The starting design is a nanobody that sits against a B-like cyclin from Pentapetalae. Its CDR2 covers a largely hydrophobic patch, CDR1 reaches charged helical residues, and CDR3 lies along a target loop.

Target sequence: MIYTTIDTFYLTDQQLTNSPSRKDGIDEATETTLRIYGCDLIQESGILLRLPQAVIATAQVLFHRFYCKKSFAQFNVKKVAASCVWLASKLEENPRKARQVLIIFHRMECKRENLPMEYLDFYSKV

Starting nanobody: QVQLVESGGGLVQAEGSLRLSCLVSGDIFRDGTLGWYRQAPGKQREFVARIFHADITSYADSVRGRFTISKDNSKKTLYLQMGSLQPEDTAVYYCRLSDGKSYWGQGTQVTVSS

Predicted structure:
């Protein structure tokens, strides 16, 4: 567990009151829900990619930092989570290829949304 | 090129219902955050509803409980089910997709008569 209802752990007072998400009309409860959802995606994908917990934790920190600077209204949680997993793996010297990460996120999306794997056409975007 | 095309607007009596649709061309439908905004005459454009995931949505206070946002990934279509409509809901309604960059539709007029 990296961030829960105490998701202000590494934020300044200024970031808490002037976050880009708050400016876009996203209330604190919704933002907390989105942060938990993104961290769950990172945790699940990290386990499936057989990444060490240290890498998973780094990815989750990167995810929270990203959304201190960017709004959930403007950047898709799934895409950001995938990017954070990939970047964390590279930073912690336990790299996974971008394609590897995207395939895992594709599988997770199909399972969670009960969609056929080929339906998402995810690989054509890489 | 990404295009957003709204439809389903029109004239309706107070307490009536309408369903707006927004068809998104291009392959970024799943990549973006989708929402509805509206602009009444003489007012600034305002947020109405946003969908992040099927179970994670956000609404302006003025429409909470009356409007429902949803999407159909297979049809690349965003929906807004509007119920219990009031004259104050009269506006041009815009579909928005954001993926770091914002894409807007041309809007669809909703007019609610008393």
């Amino acid at each position: 567990m990296i961030y829960t209802t105490i998701d202000t752990f590494y934020l300044t007072d200024q970031q808490l009151t002037n976050s880009p998400s708050r400016k876009d009309g996203i209330d604190e409860a919704t933002e907390t829900t989105l942060r938990i959802y993104g961290c769950d995606l990172i945790q699940e994908s990290g386990i499936l990619l057989r990444l060490p917990q240290a890498v998973i934790a780094t990815a989750q920190v990167l995810f929270h930092r990203f959304y201190c600077k960017k709004s959930f209204a403007q950047f898709n949680v799934k895409k950001v989570a995938a990017s954070c997993v990939w970047l964390a793996s590279k930073l912690e010297e336990n790299p996974r290829k971008a394609r590897q990460v995207l395939i895992i996120f594709h599988r997770m999306e199909c399972k969670r949304e009960n969609l056929p794997m080929e339906y998402l056409d995810f690989y054509s975007k890489v | 090129q990404v295009q957003l095309v709204e439809s389903g607007g029109g004239l309706v009596q107070a307490e009536g219902s309408l369903r707006l649709s927004c068809l998104v061309s291009g392959d970024i439908f799943r990549d973006g955050t989708l929402g509805w905004y509206r602009q009444a005459p003489g007012k600034q454009r305002e947020f109405v509803a946003r969908i992040f995931h099927a179970d994670i949505t956000s609404y302006a206070d003025s429409v909470r409980g009356r409007f429902t946002i949803s999407k159909d990934n297979s049809k690349k279509t965003l929906y807004l089910q509007m119920g219990s409509l009031q004259p104050e809901d009269t506006a041009v309604y815009y579909c928005r997709l954001s993926d770091g960059k914002s894409y807007w539709g041309q809007g669809t007029q909703v007019t609610v008569s008393s």

Numbering is sequential along each chain. All structures and outcomes here are computed rather than measured, so real binding may differ. Each variant is made from the incumbent, the best design so far.

## Positions 30 and 58

Binder R30 forms salt bridges with target E109 and E113, while S58 grazes target G25. What is predicted for R30→K/S58→N? Improvement, and this becomes the incumbent. K30 makes only faint contact here, but N58 hydrogen-bonds to the G25 backbone and rests on target I26. That may explain the gain, though neither mutation is tested alone.

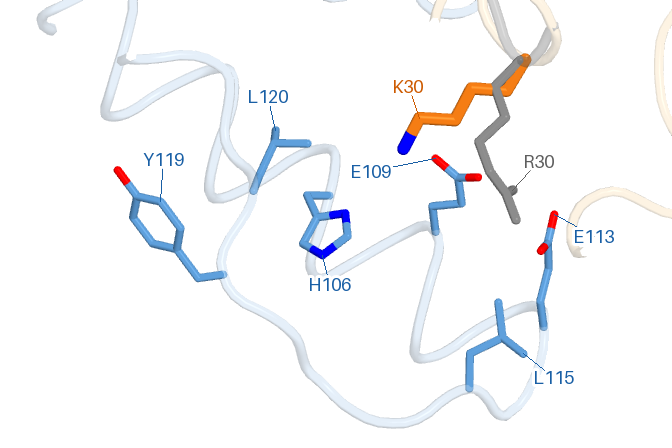
R30→K, with the old side chain gray, the new one orange, and target residues including E109 and E113 blue. Each close-up shows one of several predicted models, with close polar atoms joined by dashes; the text follows the consensus of the predictions, so the two can differ.

## Position 53

Binder H53 leans on target Y37. Could H53→Q weaken the interaction? Unlikely; predicted binding stays similar, and the incumbent remains. Glutamine keeps Y37, reaches target K78 and hydrogen-bonds to target N76, perhaps offset by a lost bond between binder N73 and target E113.

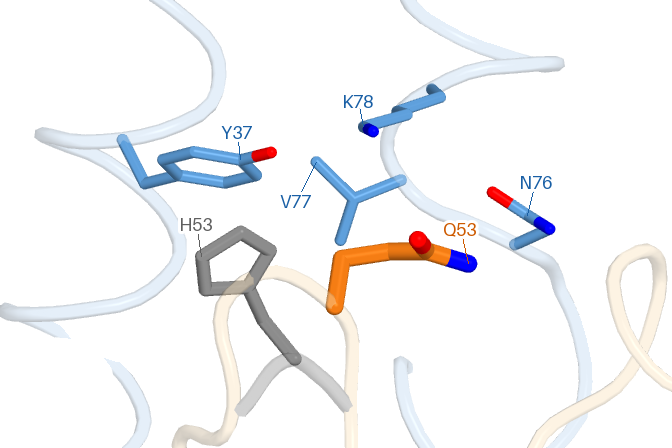
H53→Q beside target Y37, N76 and K78.

## Positions 53, 96 and 98

Binder R96 and S98 both contact target Q74, and H53 still meets target Y37. Does H53→Q/R96→Q/S98→A gain or lose affinity? It gains in the prediction, and all three are carried forward. Q53 again bonds to target N76, A98 keeps Q74, and Q96 nearly lets go. Since Q53 alone changes little, the CDR3 mutations probably contribute, by themselves or together with it.

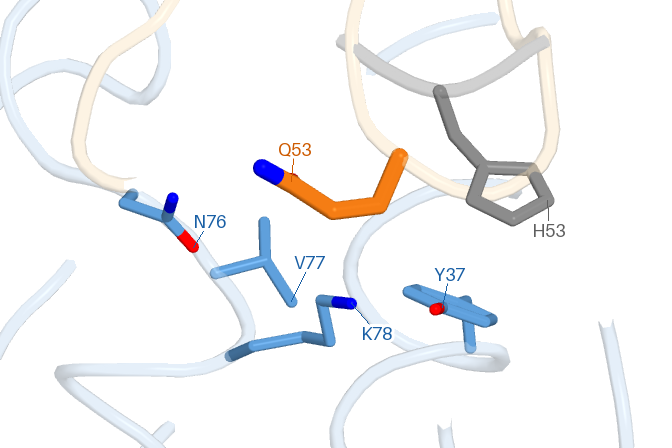
H53→Q among target Y37, N76, V77 and K78.

## Positions 31 and 98

Binder D31 touches target N76 and K79, and A98 touches target Q74. Which way does D31→S/A98→Y move binding? Downward in the model, so the incumbent stays. S31 loses K79. Y98 adds target A73, but binder G100 loses its backbone bond to Q74, suggesting that the ring crowds the loop.

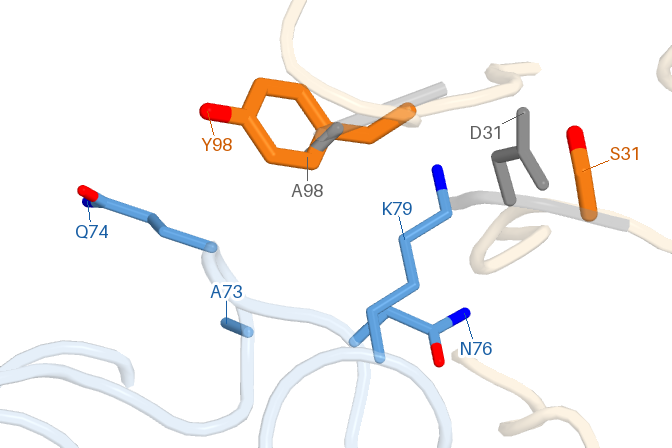
D31→S/A98→Y with target A73, Q74, N76 and K79.

## Positions 56 and 100

Binder I56 lies across target T33, L34 and Y37, while G100 bonds to the backbone of target Q74. Is I56→R/G100→S likely to make the binder stickier? No, it is predicted to be less sticky and is dropped. S100 keeps its bond, but R56 retains only target T33. Arginine probably suits this greasy helix face poorly.

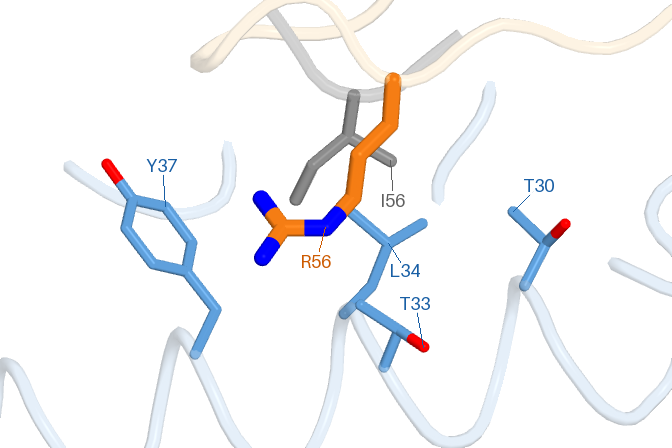
I56→R against target T33, L34 and Y37.

## Positions 52 and 53

Binder F52 nestles among target I26, L34 and F72, and Q53 meets target Y37 and N76. What follows from F52→T/Q53→Y? A steep predicted decline, so neither is kept. Y53 finds new hydrogen bonds to the target backbone, but T52 has no stable contact. Those bonds apparently cannot replace the hydrophobic packing.

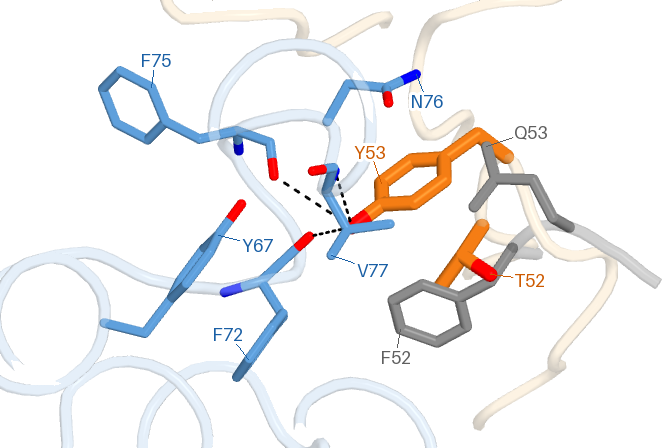
F52→T/Q53→Y near target F72, F75 and V77, with the old binder overlaid on the new pose.

## Positions 27, 33 and 102

Binder D27 skims target S124, binder T33 skims target F72 and A73, and S102 skims target Q74. Could D27→H/T33→Q/S102→T weaken binding? Probably not; the prediction is similar, and the incumbent holds. Q33 settles against target A73, F75 and N76, while H27 and T102 offer little. The contacts do not explain why the added packing brings no gain.

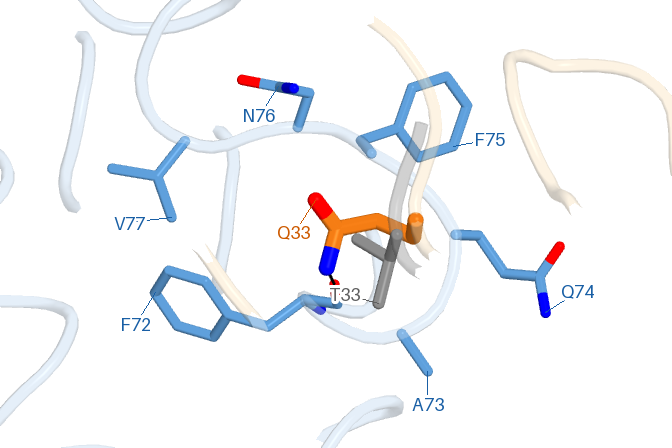
Binder T33→Q beside target A73, F75 and N76.

## Position 33

Binder T33 still only brushes target F72 and A73. Does T33→I alone gain or lose affinity? It gains predicted affinity and becomes the incumbent. Isoleucine packs against target A73, Q74 and F75, and binder N58 now reaches target T30. A larger, branched hydrocarbon seems to fit this loop better than threonine does.

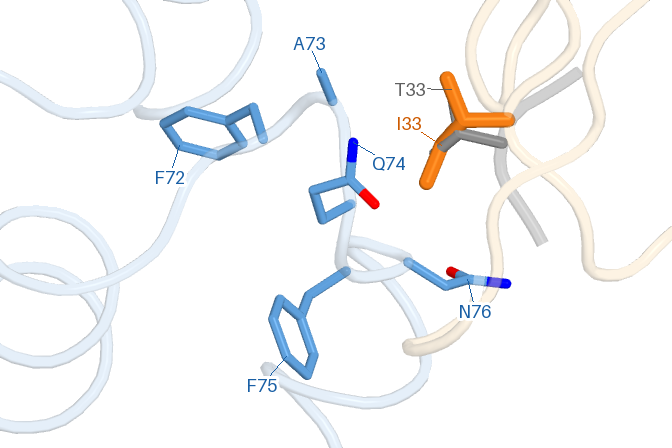
Binder T33→I beside target A73, Q74 and F75.

## Positions 31 and 56

Binder D31 now forms a salt bridge with target K79, and I56 spans target T33, L34 and Y37. Where does D31→S/I56→T take binding? Down, by prediction, and the variant is set aside. S31 loses K79 and T56 holds only L34, so thinner packing at either site could be responsible.

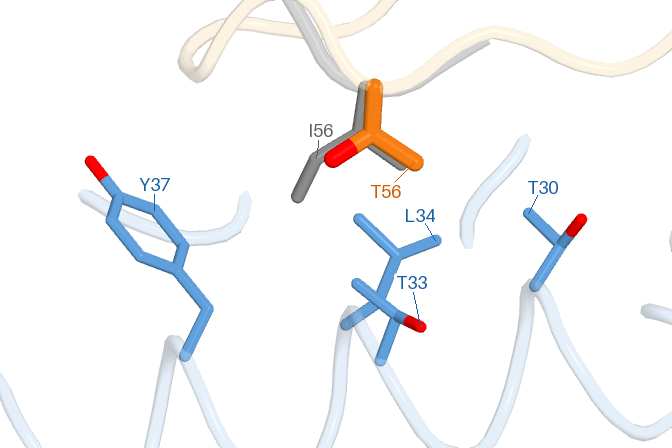
I56→T against target T33, L34 and Y37.

## Positions 52 and 58

Binder F52 contacts target I26, L34 and F72, and N58 contacts target G25, I26 and T30. Would F52→I/N58→Q be stickier? No, it is modelled as far less sticky, and the incumbent stands. I52 loses F72 and Q58 loses T30. Position 52 may need the ring's reach as well as its hydrophobicity, though Q58 could share the blame.

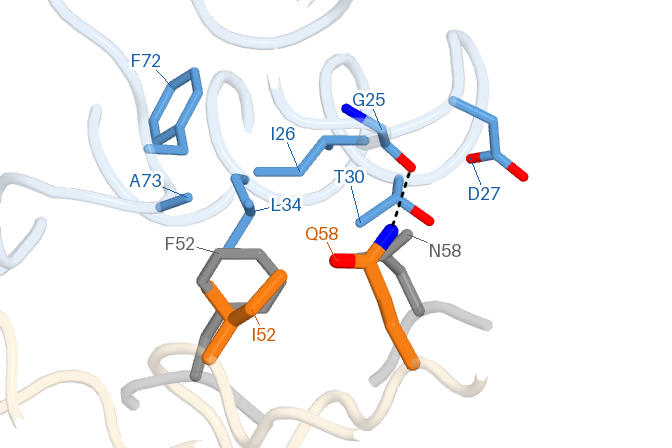
F52→I/N58→Q with target I26, T30, L34 and F72.

## Positions 31, 54 and 98

Binder D31, A54 and A98 face target K79, Y37 and Q74, respectively. What is the consequence of D31→R/A54→W/A98→W? A large predicted decline, and all three are discarded. The binder cannot be placed reliably, leaving no contacts to interpret. Repulsion from K79 and crowding by the tryptophans are plausible causes.

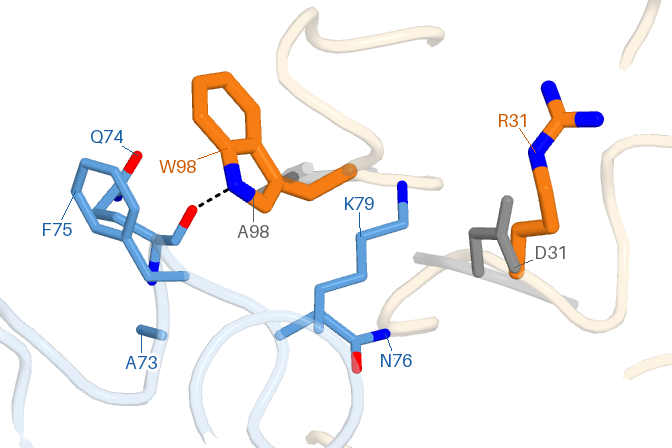
D31→R/A98→W near target Q74, N76 and K79.

## Positions 58 and 98

Binder N58 bonds to the backbone of target G25, and A98 rests on target Q74. Could N58→D/A98→V weaken the interaction? Yes, weaker binding is expected, and the incumbent stays. D58 loses that bond and sits near target D27, where like charges probably repel despite a new salt bridge from binder R64. V98 keeps Q74, but binder G100 loses its backbone bond.

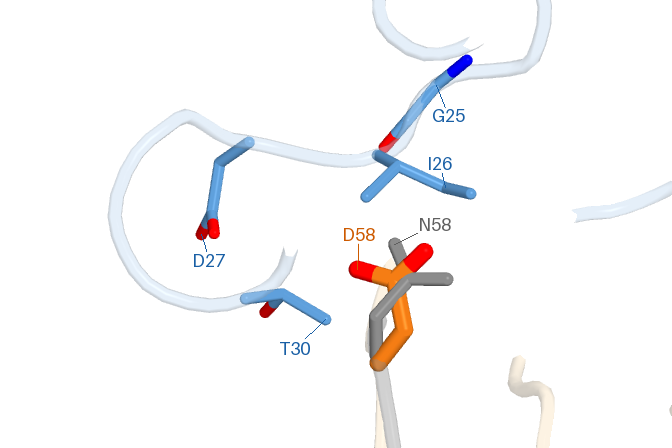
N58→D beside target G25, I26, D27 and T30.

## Positions 50, 56 and 102

Binder R50 bonds to the backbone of target D24, I56 covers target T33, L34 and Y37, and S102 bonds to target Q74. Does R50→N/I56→L/S102→A gain or lose affinity? It loses heavily in the prediction and is dropped. The binder shifts its pose, with N50 on target T30, L56 on Y37 alone and A102 grazing D24. Releasing several anchors at once may explain the shift.

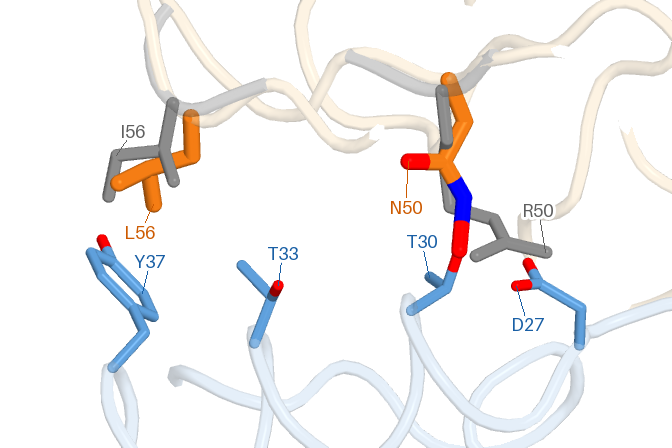
R50→N/I56→L near target T30, T33 and Y37, with the old binder overlaid on the new pose.

## Positions 31 and 100

Binder D31 pairs with target K79, and G100 with the backbone of target Q74. In which direction does D31→T/G100→A move binding? Neither, by prediction, so the incumbent remains. T31 still packs against K79, while A100 keeps its bond and adds target F75. The salt bridge from position 31 appears dispensable in this pairing.

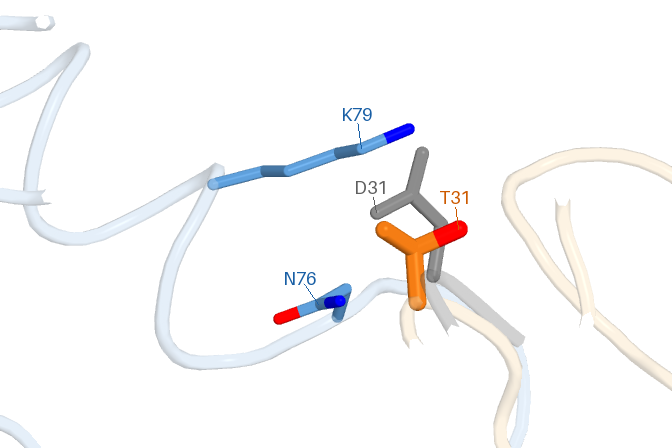
D31→T beside target N76 and K79.

## Positions 57 and 102

Binder T57 hardly reaches target T30, while S102 hydrogen-bonds to target Q74. Is T57→I/S102→D likely to be stickier? No, predicted binding is about the same, and neither is adopted. I57 stays peripheral and D102 has no lasting contact, suggesting that both sites contribute little.

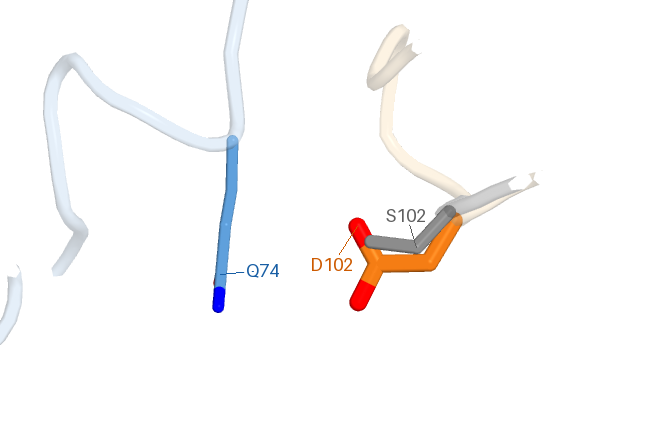
S102→D near target Q74.

## Position 102

Binder S102 still bonds to target Q74. What effect has S102→D alone? Essentially none is predicted, and serine stays. Aspartate keeps the hydrogen bond this time. Similar outcomes with and without that bond suggest it is a minor one.

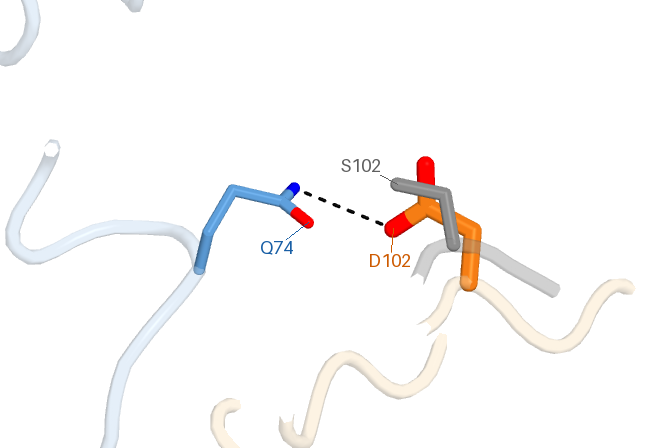
S102→D with target Q74.

## Position 100

Binder G100 meets target Q74 backbone to backbone. Could G100→T weaken binding? Unlikely; modelled binding is similar, and glycine stays. The bond survives, presumably because it needs no particular side chain. New packing against target F75 may balance the contact that binder A98 loses with Q74.

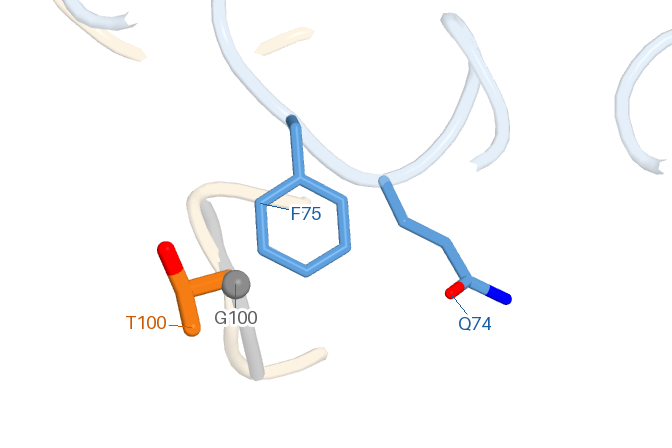
G100→T beside target Q74 and F75.

## What the target favors

The best design carries R30→K/T33→I/H53→Q/S58→N/R96→Q/S98→A and is predicted to bind far better than the start, with a confidently modelled interface.

Final sequence: QVQLVESGGGLVQAEGSLRLSCLVSGDIFKDGILGWYRQAPGKQREFVARIFQADITNYADSVRGRFTISKDNSKKTLYLQMGSLQPEDTAVYYCQLADGKSYWGQGTQVTVSS

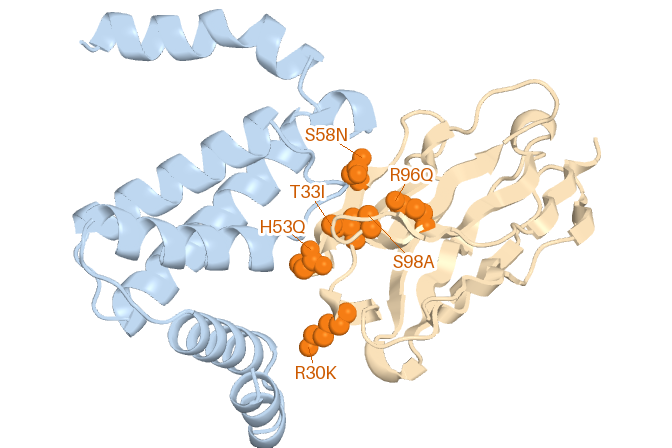
The final complex, with the target pale blue, the binder pale orange and the changed side chains as orange spheres.

The predictions favor a hydrophobic center: aromatic F52 against target I26, L34 and F72, I56 across target T33, L34 and Y37, and I33 on the target loop from A73 to F75. Of the retained mutations, only T33→I shows a gain in isolation.

Around that center, they favor hydrogen-bond donors, with binder R50 and N58 reaching the backbone of target D24 and G25. Binder Q53 lies against target N76, K30 complements target E109 and E113, and binder D31 and D99 face target K79. A small residue at binder position 98 seems to preserve the backbone bond from position 100, while positions 57, 100 and 102 look tolerant.

Judging from combined mutations, the predictions disfavor removing the binder's ring at 52, replacing isoleucine at 56 or arginine at 50, placing an acid at 58, and adding bulk at 98.